The target was a Mur ligase C-terminal domain-containing protein from unclassified Chloroflexota.

Target sequence: MLAALNLLHDLEGRKVAVLGDMLELGQYEHRGHEMVGIRAAEVVDELVTLGERGRIIAHAAMDAGLPATKITILDQVEQAIQYLQPNLKPDDVVLVKGSNMMRMDRIVSVLEYQS

Starting nanobody, numbered sequentially along the chain: QVQLQESGGGLEQPGGSLRLSCATSGVFSSAKRLGWYRQAPGKQRELVATFTSGGSTKYADFVEGRFTISRDNAKNTVYLQMNGLRPEDTAVYYCHALTYIPGLNVFLLYWGQGTQVTVSS

Here is the predicted structure of the unmutated complex.
């Protein structure tokens, strides 16, 4: 998960991360999501979070210095789609990651085939 | 250094032709979903043509057989051959890639900076 943010850091463009719950963290669930938030604050120009554990990411990113105006906290995939479709611009690089890959694939598919 | 670099746009007459090129690099060079979108003034971005994950091609209905997507994997380049150009084809054309990184379980999406195509009589 941190490796994904490191990859995003190395890419060109305006960096947008869409991060859902990272349920594979087990007993380090809270701290793991906090560490993701801290790293996201260093890497991204905009952060979108999904779900309950995503709030941990968002709070940690905010505490680490990412302005609240660059953070969007959502609960459902449909909300993320509604937010992202009008707000993505040319030269945006978008990272989509979460433990439910079918939900993440849905976000990607809608953003890709928008008309 | 950009991950997707478009070229080949310009001014053309109705009925004319252009070939757009998109040079890919990095994590996007092996992406299986690569293609072209366009955005006309005041309109939303729309699909023009893409290679799908299964290796086939998909075209928007408005293409009507006039455009052909192709690629040269040795050059990491995707092309859009545009024939029978019409004034309504006037737009900025964006190269687009989607890649999935299995080891990281992450999707990455990118649209390039675009190349302007203008069709006027």
């Amino acid at each position: 998960m941190l490796a994904a943010l490191n990859l995003l850091h190395d890419l060109e463009g305006r960096k947008v991360a869409v991060l859902g719950d990272m349920l594979e963290l087990g007993q380090y669930e809270h701290r793991g999501h906090e560490m993701v938030g801290i790293r996201a604050a260093e890497v991204v120009d905009e952060l979108v979070t999904l779900g309950e554990r995503g709030r941990i990411i968002a709070h940690a990113a905010m505490d680490a210095g990412l302005p609240a105006t660059k953070i969007t906290i959502l609960d459902q995939v449909e909300q993320a789609i509604q937010y992202l479709q009008p707000n993505l611009k040319p030269d945006d690089v978008v990272l989509v990651k979460g433990s439910n890959m079918m939900r993440m694939d849905r976000i990607v598919s809608v953003l890709e085939y928008q008309s | 250094q950009v991950q997707l670099q478009e070229s080949g746009g310009g001014l053309e007459q109705p009925g004319g032709s252009l070939r757009l090129s998109c040079a890919t690099s990095g994590v996007f060079s092996s992406a299986k979903r690569l293609g072209w979108y366009r955005q006309a003034p005041g309109k939303q971005r729309e699909l023009v043509a893409t290679f799908t994950s299964g290796g086939s091609t998909k075209y928007a209905d408005f293409v009507e057989g006039r455009f052909t997507i192709s690629r040269d994997n040795a050059k990491n380049t995707v092309y859009l051959q545009m024939n029978g150009l019409r004034p309504e084809d006037t737009a900025v054309y964006y190269c687009h890639a989607l890649t999935y990184i299995p080891g990281l379980n992450v999707f990455l999406l990118y649209w390039g900076q675009g190349t302007q195509v203008t069709v006027s009589s």

All structures and effects on binding described here were computed predictions, not measurements.

## Variant 1: R33Q and H96P

In the nanobody's CDR1, R33 formed a salt bridge with target E112 and a hydrogen bond with Y113, while H96 in CDR3 hydrogen-bonded to E112. Replacing both was predicted to strengthen binding, and this variant became the baseline. Q33 made no lasting contact, P96 rested on target L111, and nanobody R45 and G112 gained hydrogen bonds to the target backbone. Giving up E112 may have let the nanobody settle differently, though the two replacements could not be separated here.

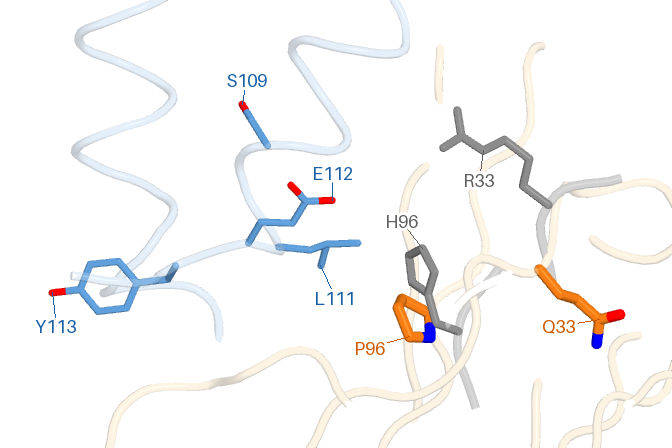
R33Q and H96P near target L111, E112 and Y113, with old side chains gray, new ones orange and target residues blue. Only one of the repeated predictions is pictured each time, with dashes for its possible hydrogen bonds; a bond that most other predictions lack is treated as absent in the text.

## Variant 2: Y110K

CDR3 residue Y110 hydrogen-bonded to target D91 and lay against D91, D92 and V93. Lysine was predicted to strengthen binding greatly and was carried forward. It formed a salt bridge with D91 and hydrogen bonds to the backbone of E12 and D91, while still touching V93. A positive charge probably suited this acidic patch better than a neutral ring.

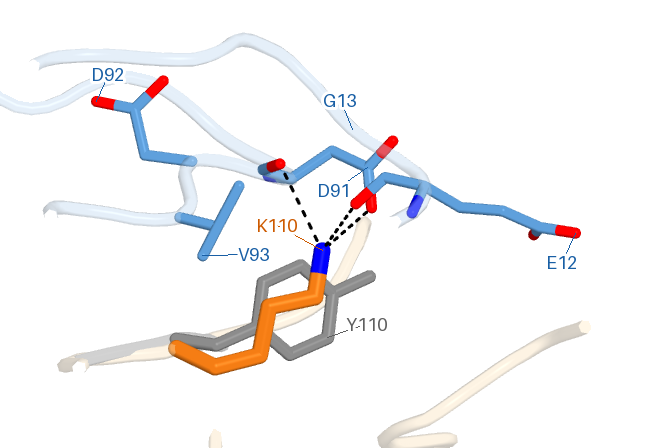
Y110K beside target E12, D91, D92 and V93.

## Variant 3: V106K

V106 in CDR3 sat against target A4, L95 and K97. Lysine here was predicted to weaken binding sharply, and the complex could not be modelled reliably. A long, charged side chain was presumably ill suited to a largely nonpolar site bordered by another lysine.

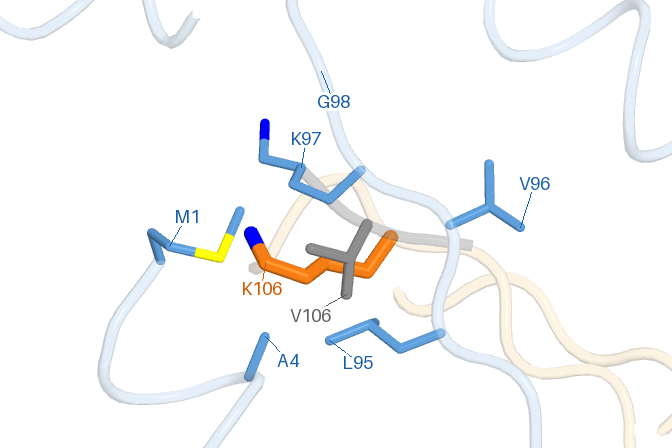
V106K near target A4, L95 and K97.

## Variant 4: P96H

This replacement restored histidine where P96 touched target L111. Predicted binding became much weaker. H96 lay against E112 instead, and nanobody Y37 lost its own contact with L111. The reversal showed that proline mattered in this baseline, perhaps by holding the base of CDR3 against L111.

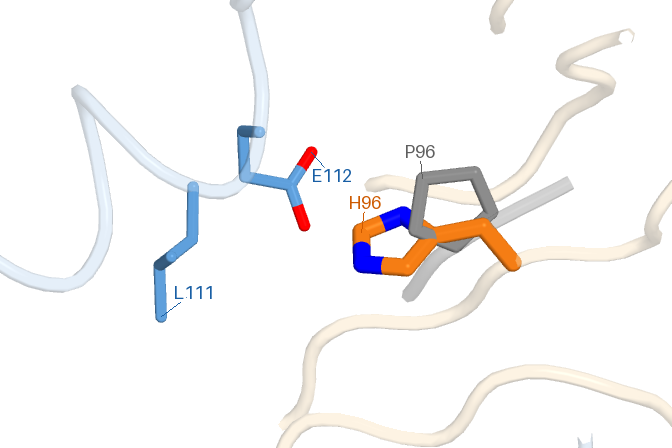
P96H beside target L111 and E112.

## Variant 5: L104K

L104 in CDR3 contacted the target helix at A3 and A4. Lysine was predicted to weaken binding. It touched A3 and L7, and its backbone hydrogen-bonded to target K97, but this nonpolar surface likely offered its charge no partner.

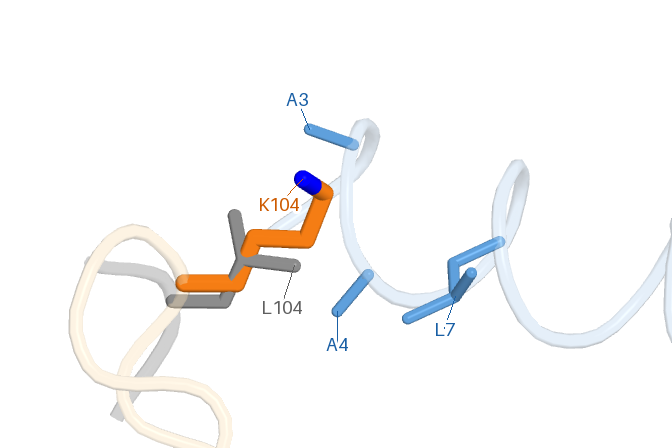
L104K against target A3, A4 and L7.

## Variant 6: K32S and L34I

In CDR1, K32 grazed target M104, and L34 leaned on V108 and L111. Together the replacements were predicted to weaken binding. Neither new residue kept a steady contact. Losing leucine's reach to the helix was a plausible cause, but K32S may have contributed.

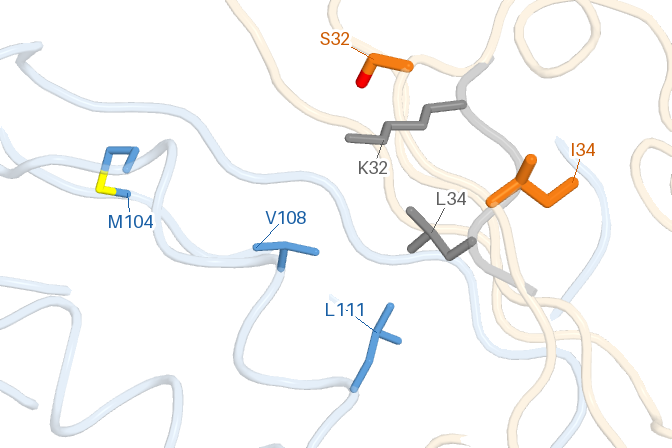
K32S and L34I near target M104, V108 and L111.

## Variant 7: N105Y and L108N

Within CDR3, N105 hydrogen-bonded to target G98 through both backbone and side chain, and L108 lay on target L95. The pair was predicted to weaken binding severely, leaving no dependable model of the complex. Either a bulky ring beside G98 or a polar amide against L95 could have been responsible.

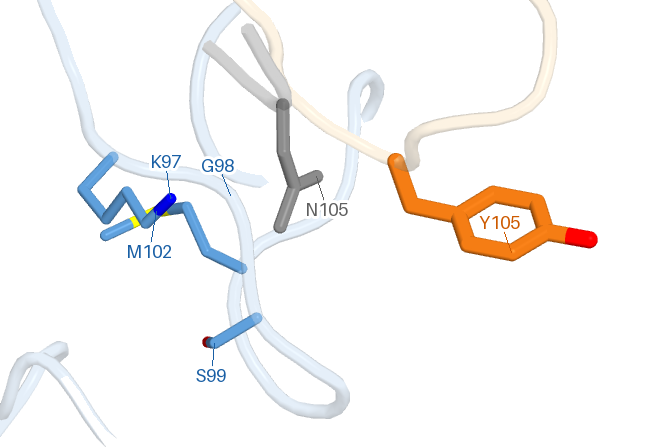
N105Y near target K97, G98 and S99, with the variant laid onto the baseline's pose.

## Variant 8: L98R and L109I

In CDR3, L98 touched target M104 and I107, while L109 touched I107 and L111 and paired its backbone with V94. A large weakening of binding was predicted. R98 formed a salt bridge with target E112, and I109 kept the backbone pairing, but both now touched V108 instead of I107. The salt bridge apparently did not make up for the altered nonpolar packing.

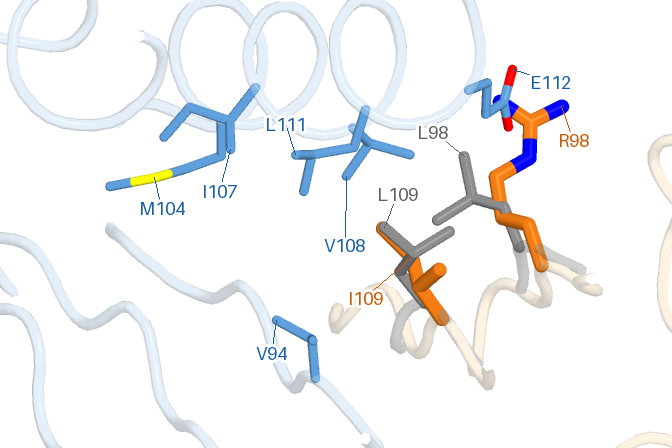
L98R and L109I near target V94, M104, I107, V108 and E112.

## Variant 9: G103S and K110Y

G103 in CDR3 had no regular target contact, whereas K110 held the salt bridge to target D91. This combination was predicted to weaken binding substantially. S103 also stayed clear of the target, and Y110 resumed its original contacts. Given variant 2, losing the charge probably explained much of the decline.

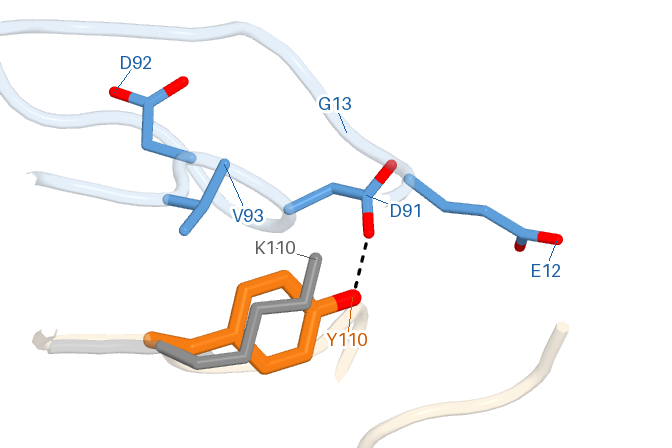
K110Y beside target E12, D91, D92 and V93.

## Variant 10: F107L

F107 in CDR3 paired its backbone with target V96 and contacted G98, R103, M104 and I107. Leucine left predicted binding essentially unchanged, so the baseline kept phenylalanine. L107 retained only the backbone bond and the M104 contact, suggesting that these mattered more than the ring's wider reach.

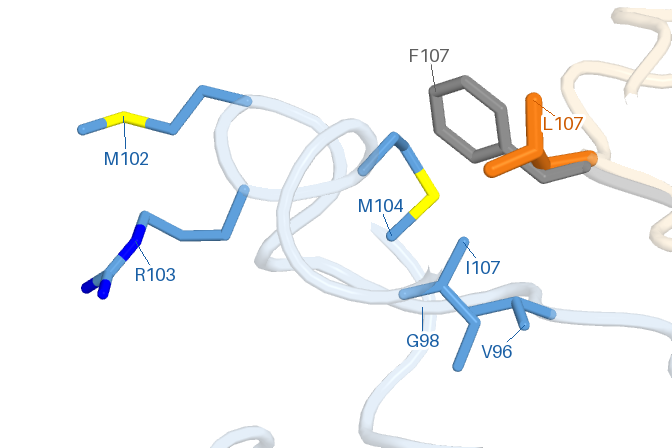
F107L among target V96, G98, R103, M104 and I107.

## Variant 11: L98T

Threonine replaced the leucine that lay against target M104 and I107, and was predicted to weaken binding. T98 touched only V108, while nanobody K32 gained a salt bridge to E112. As with arginine, leucine's nonpolar contacts were lost, which likely outweighed the new charge pair.

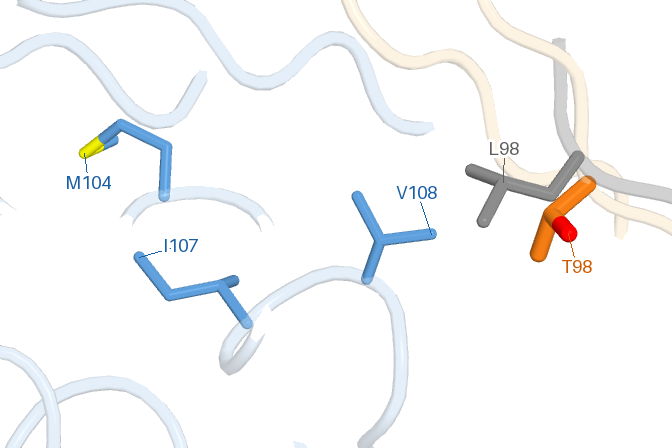
L98T near target M104, I107 and V108.

## Variant 12: N105L and L109I

N105 was bonded to target G98, and L109 contacted V94, I107 and L111. Replacing both was predicted to weaken binding markedly. I109 kept those contacts, but L105 had only a backbone hydrogen bond to K97. The lost G98 bonds offered one explanation, although isoleucine could have shared responsibility.

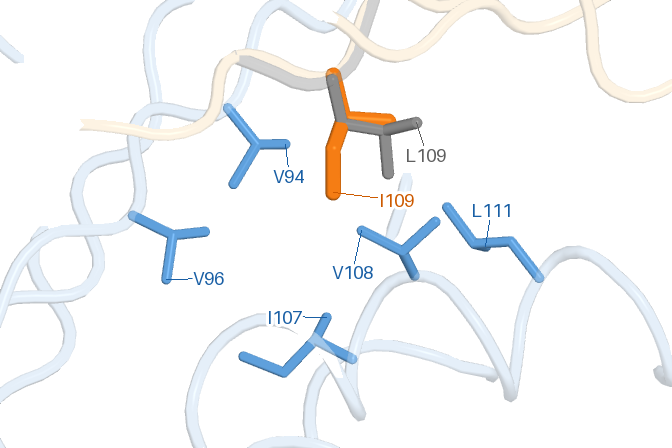
L109I near target V94, I107 and L111.

## Variant 13: L109W

Tryptophan took the place of the leucine resting on target I107 and L111. The prediction was for weaker binding. W109 kept the V94 backbone bond and reached I81, Q85 and L88, but left I107, and nanobody L34, Y37 and Q44 each lost a contact. The large ring may have displaced its neighbours.

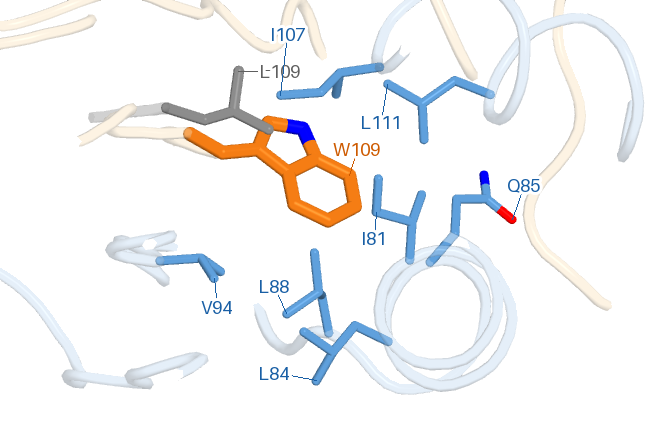
L109W among target I81, Q85, L88, V94 and L111.

## Variant 14: N105D and L109I

Aspartate replaced N105 beside target G98, and isoleucine replaced L109 on I107 and L111. These were predicted to weaken binding. D105 made only a backbone bond to K97, and I109 lost I107. The decline was smaller than in variant 12, hinting that position 105 tolerated a small polar residue better than leucine.

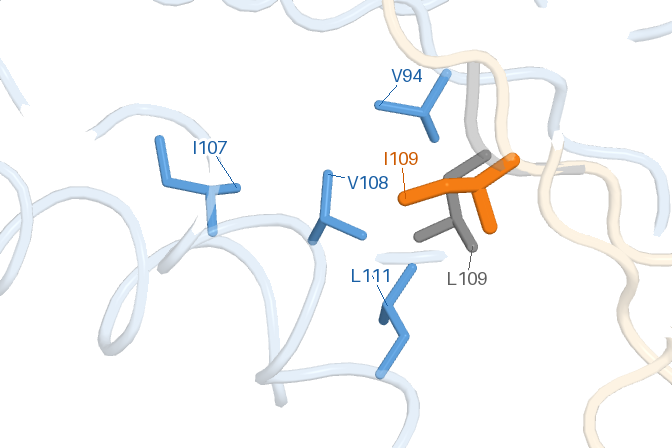
L109I beside target V94, I107, V108 and L111.

## Variant 15: K110D

This replacement reversed the charge of the lysine paired with target D91. It was predicted to weaken binding greatly. D110 merely brushed D92 and V93, with the salt bridge and hydrogen bonds gone, as expected if the acidic patch repelled it.

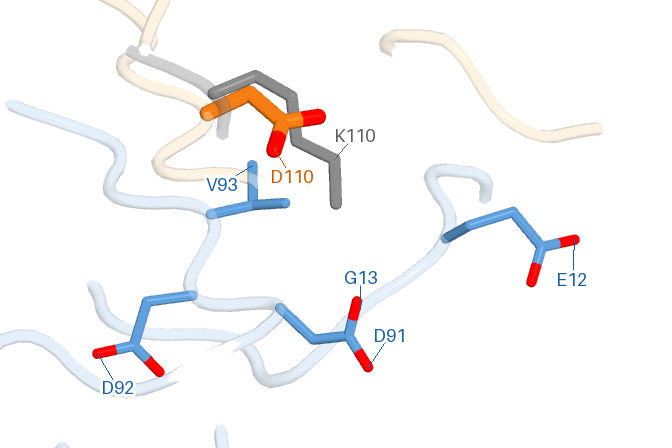
K110D near target E12, D91, D92 and V93.

## Variant 16: F28P and L104T

F28 in CDR1 made slight contact with target V93, and L104 lay on A3 and A4. With both replaced, predicted binding was far weaker and no trustworthy arrangement emerged. Proline could have distorted CDR1, or threonine could have been too short and polar for the helix.

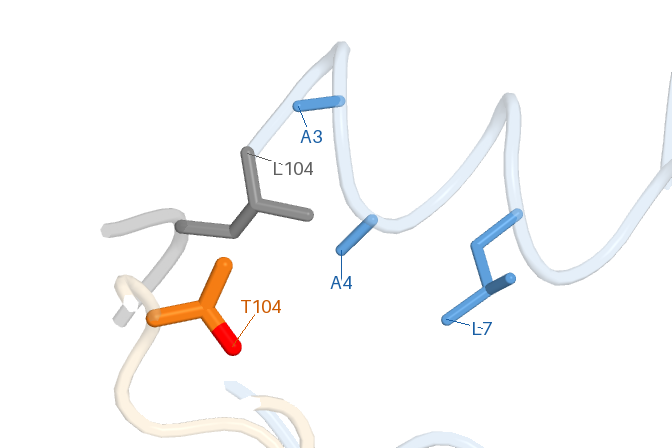
L104T near target A3, A4 and L7.

## Variant 17: L108G

Glycine removed the side chain that sat on target L95. This alone was predicted to weaken binding drastically, and the nanobody could not be placed with confidence. Besides losing a nonpolar contact, the replacement probably loosened the CDR3 segment paired with the target's strand.

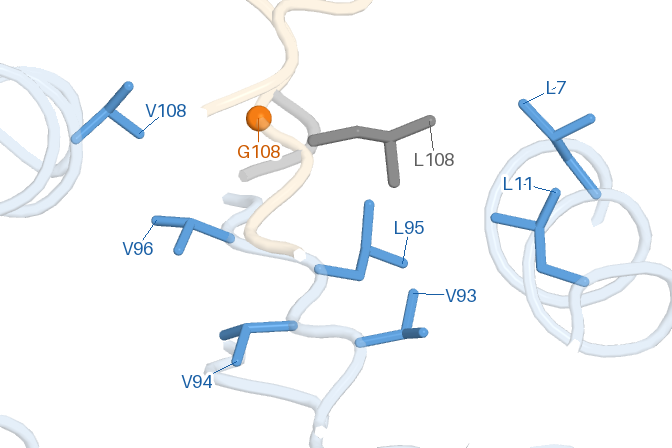
L108G near target L7, L11 and L95.

## Variant 18: K110R

K110 bonded to target D91 and the E12 backbone, and touched V93. Arginine was predicted to strengthen binding and entered the baseline. It kept the salt bridge and V93 contact, lay against D91, and hydrogen-bonded to the backbone of D91 and D92. Its broad guanidinium group likely fitted the clustered oxygens better than lysine's amine.

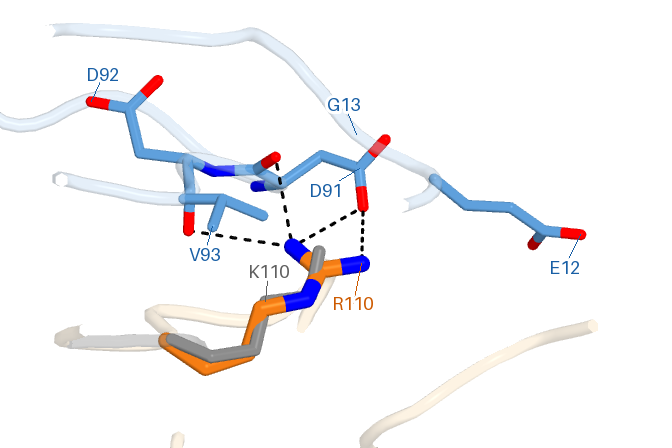
K110R beside target E12, D91, D92 and V93.

## Variant 19: Y100R and L104S

Y100 in CDR3 skimmed target M104, while nanobody L104 contacted A3, A4 and L7 and made a backbone bond to K97. The two replacements were predicted to weaken binding considerably. Neither new residue held a consistent contact. Losing leucine was a likely contributor, in keeping with variant 5, though Y100R was never tested alone.

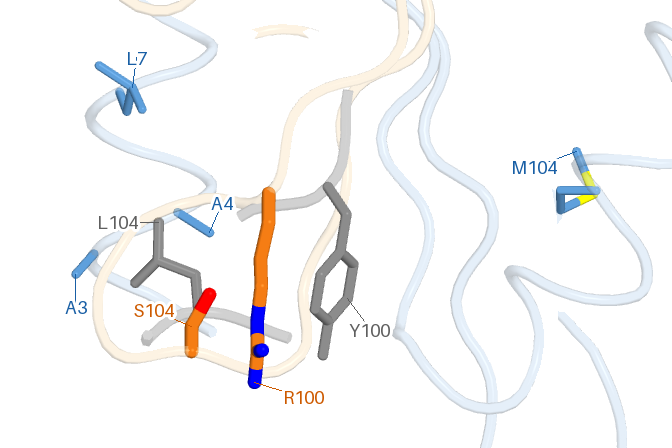
Y100R and L104S near target A3, A4, L7 and M104.

## What the predictions favored

The best design was variant 18, which carried R33Q, H96P and Y110R and was predicted to bind far more strongly than the starting nanobody.

Final sequence: QVQLQESGGGLEQPGGSLRLSCATSGVFSSAKQLGWYRQAPGKQRELVATFTSGGSTKYADFVEGRFTISRDNAKNTVYLQMNGLRPEDTAVYYCPALTYIPGLNVFLLRWGQGTQVTVSS

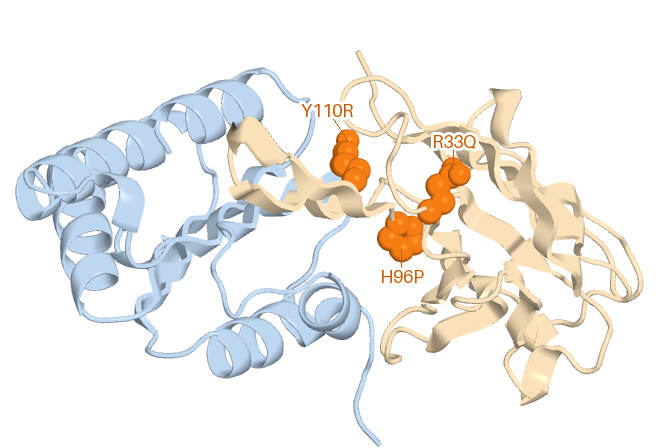
The final complex, with the target pale blue, the nanobody pale orange and side chains that differ from the start as orange spheres.

The predictions favored a CDR3 running along the target's strand, with backbone bonds from nanobody positions 107, 109 and 111 to target V96, V94 and D91/D92. Position 110 needed a positive charge beside target D91, with arginine ahead of lysine, and tyrosine and aspartate well behind.

Elsewhere they mostly favored nonpolar side chains. Nanobody L104 covered the helix at target A3, A4 and L7, and V106 and L108 lay on L95. Nanobody P96, L98 and L109 met target M104, I107 and L111, while position 107 accepted phenylalanine or leucine. Keeping nanobody L34 and N105 also looked prudent, although neither was replaced alone.

The changes to avoid were lysine at 104 or 106, histidine at 96, polar residues at 98, glycine at 108 and tryptophan at 109. New salt bridges to target E112 appeared only in variants predicted to bind more weakly, so the nonpolar contacts along that helix seemed the better ones to preserve.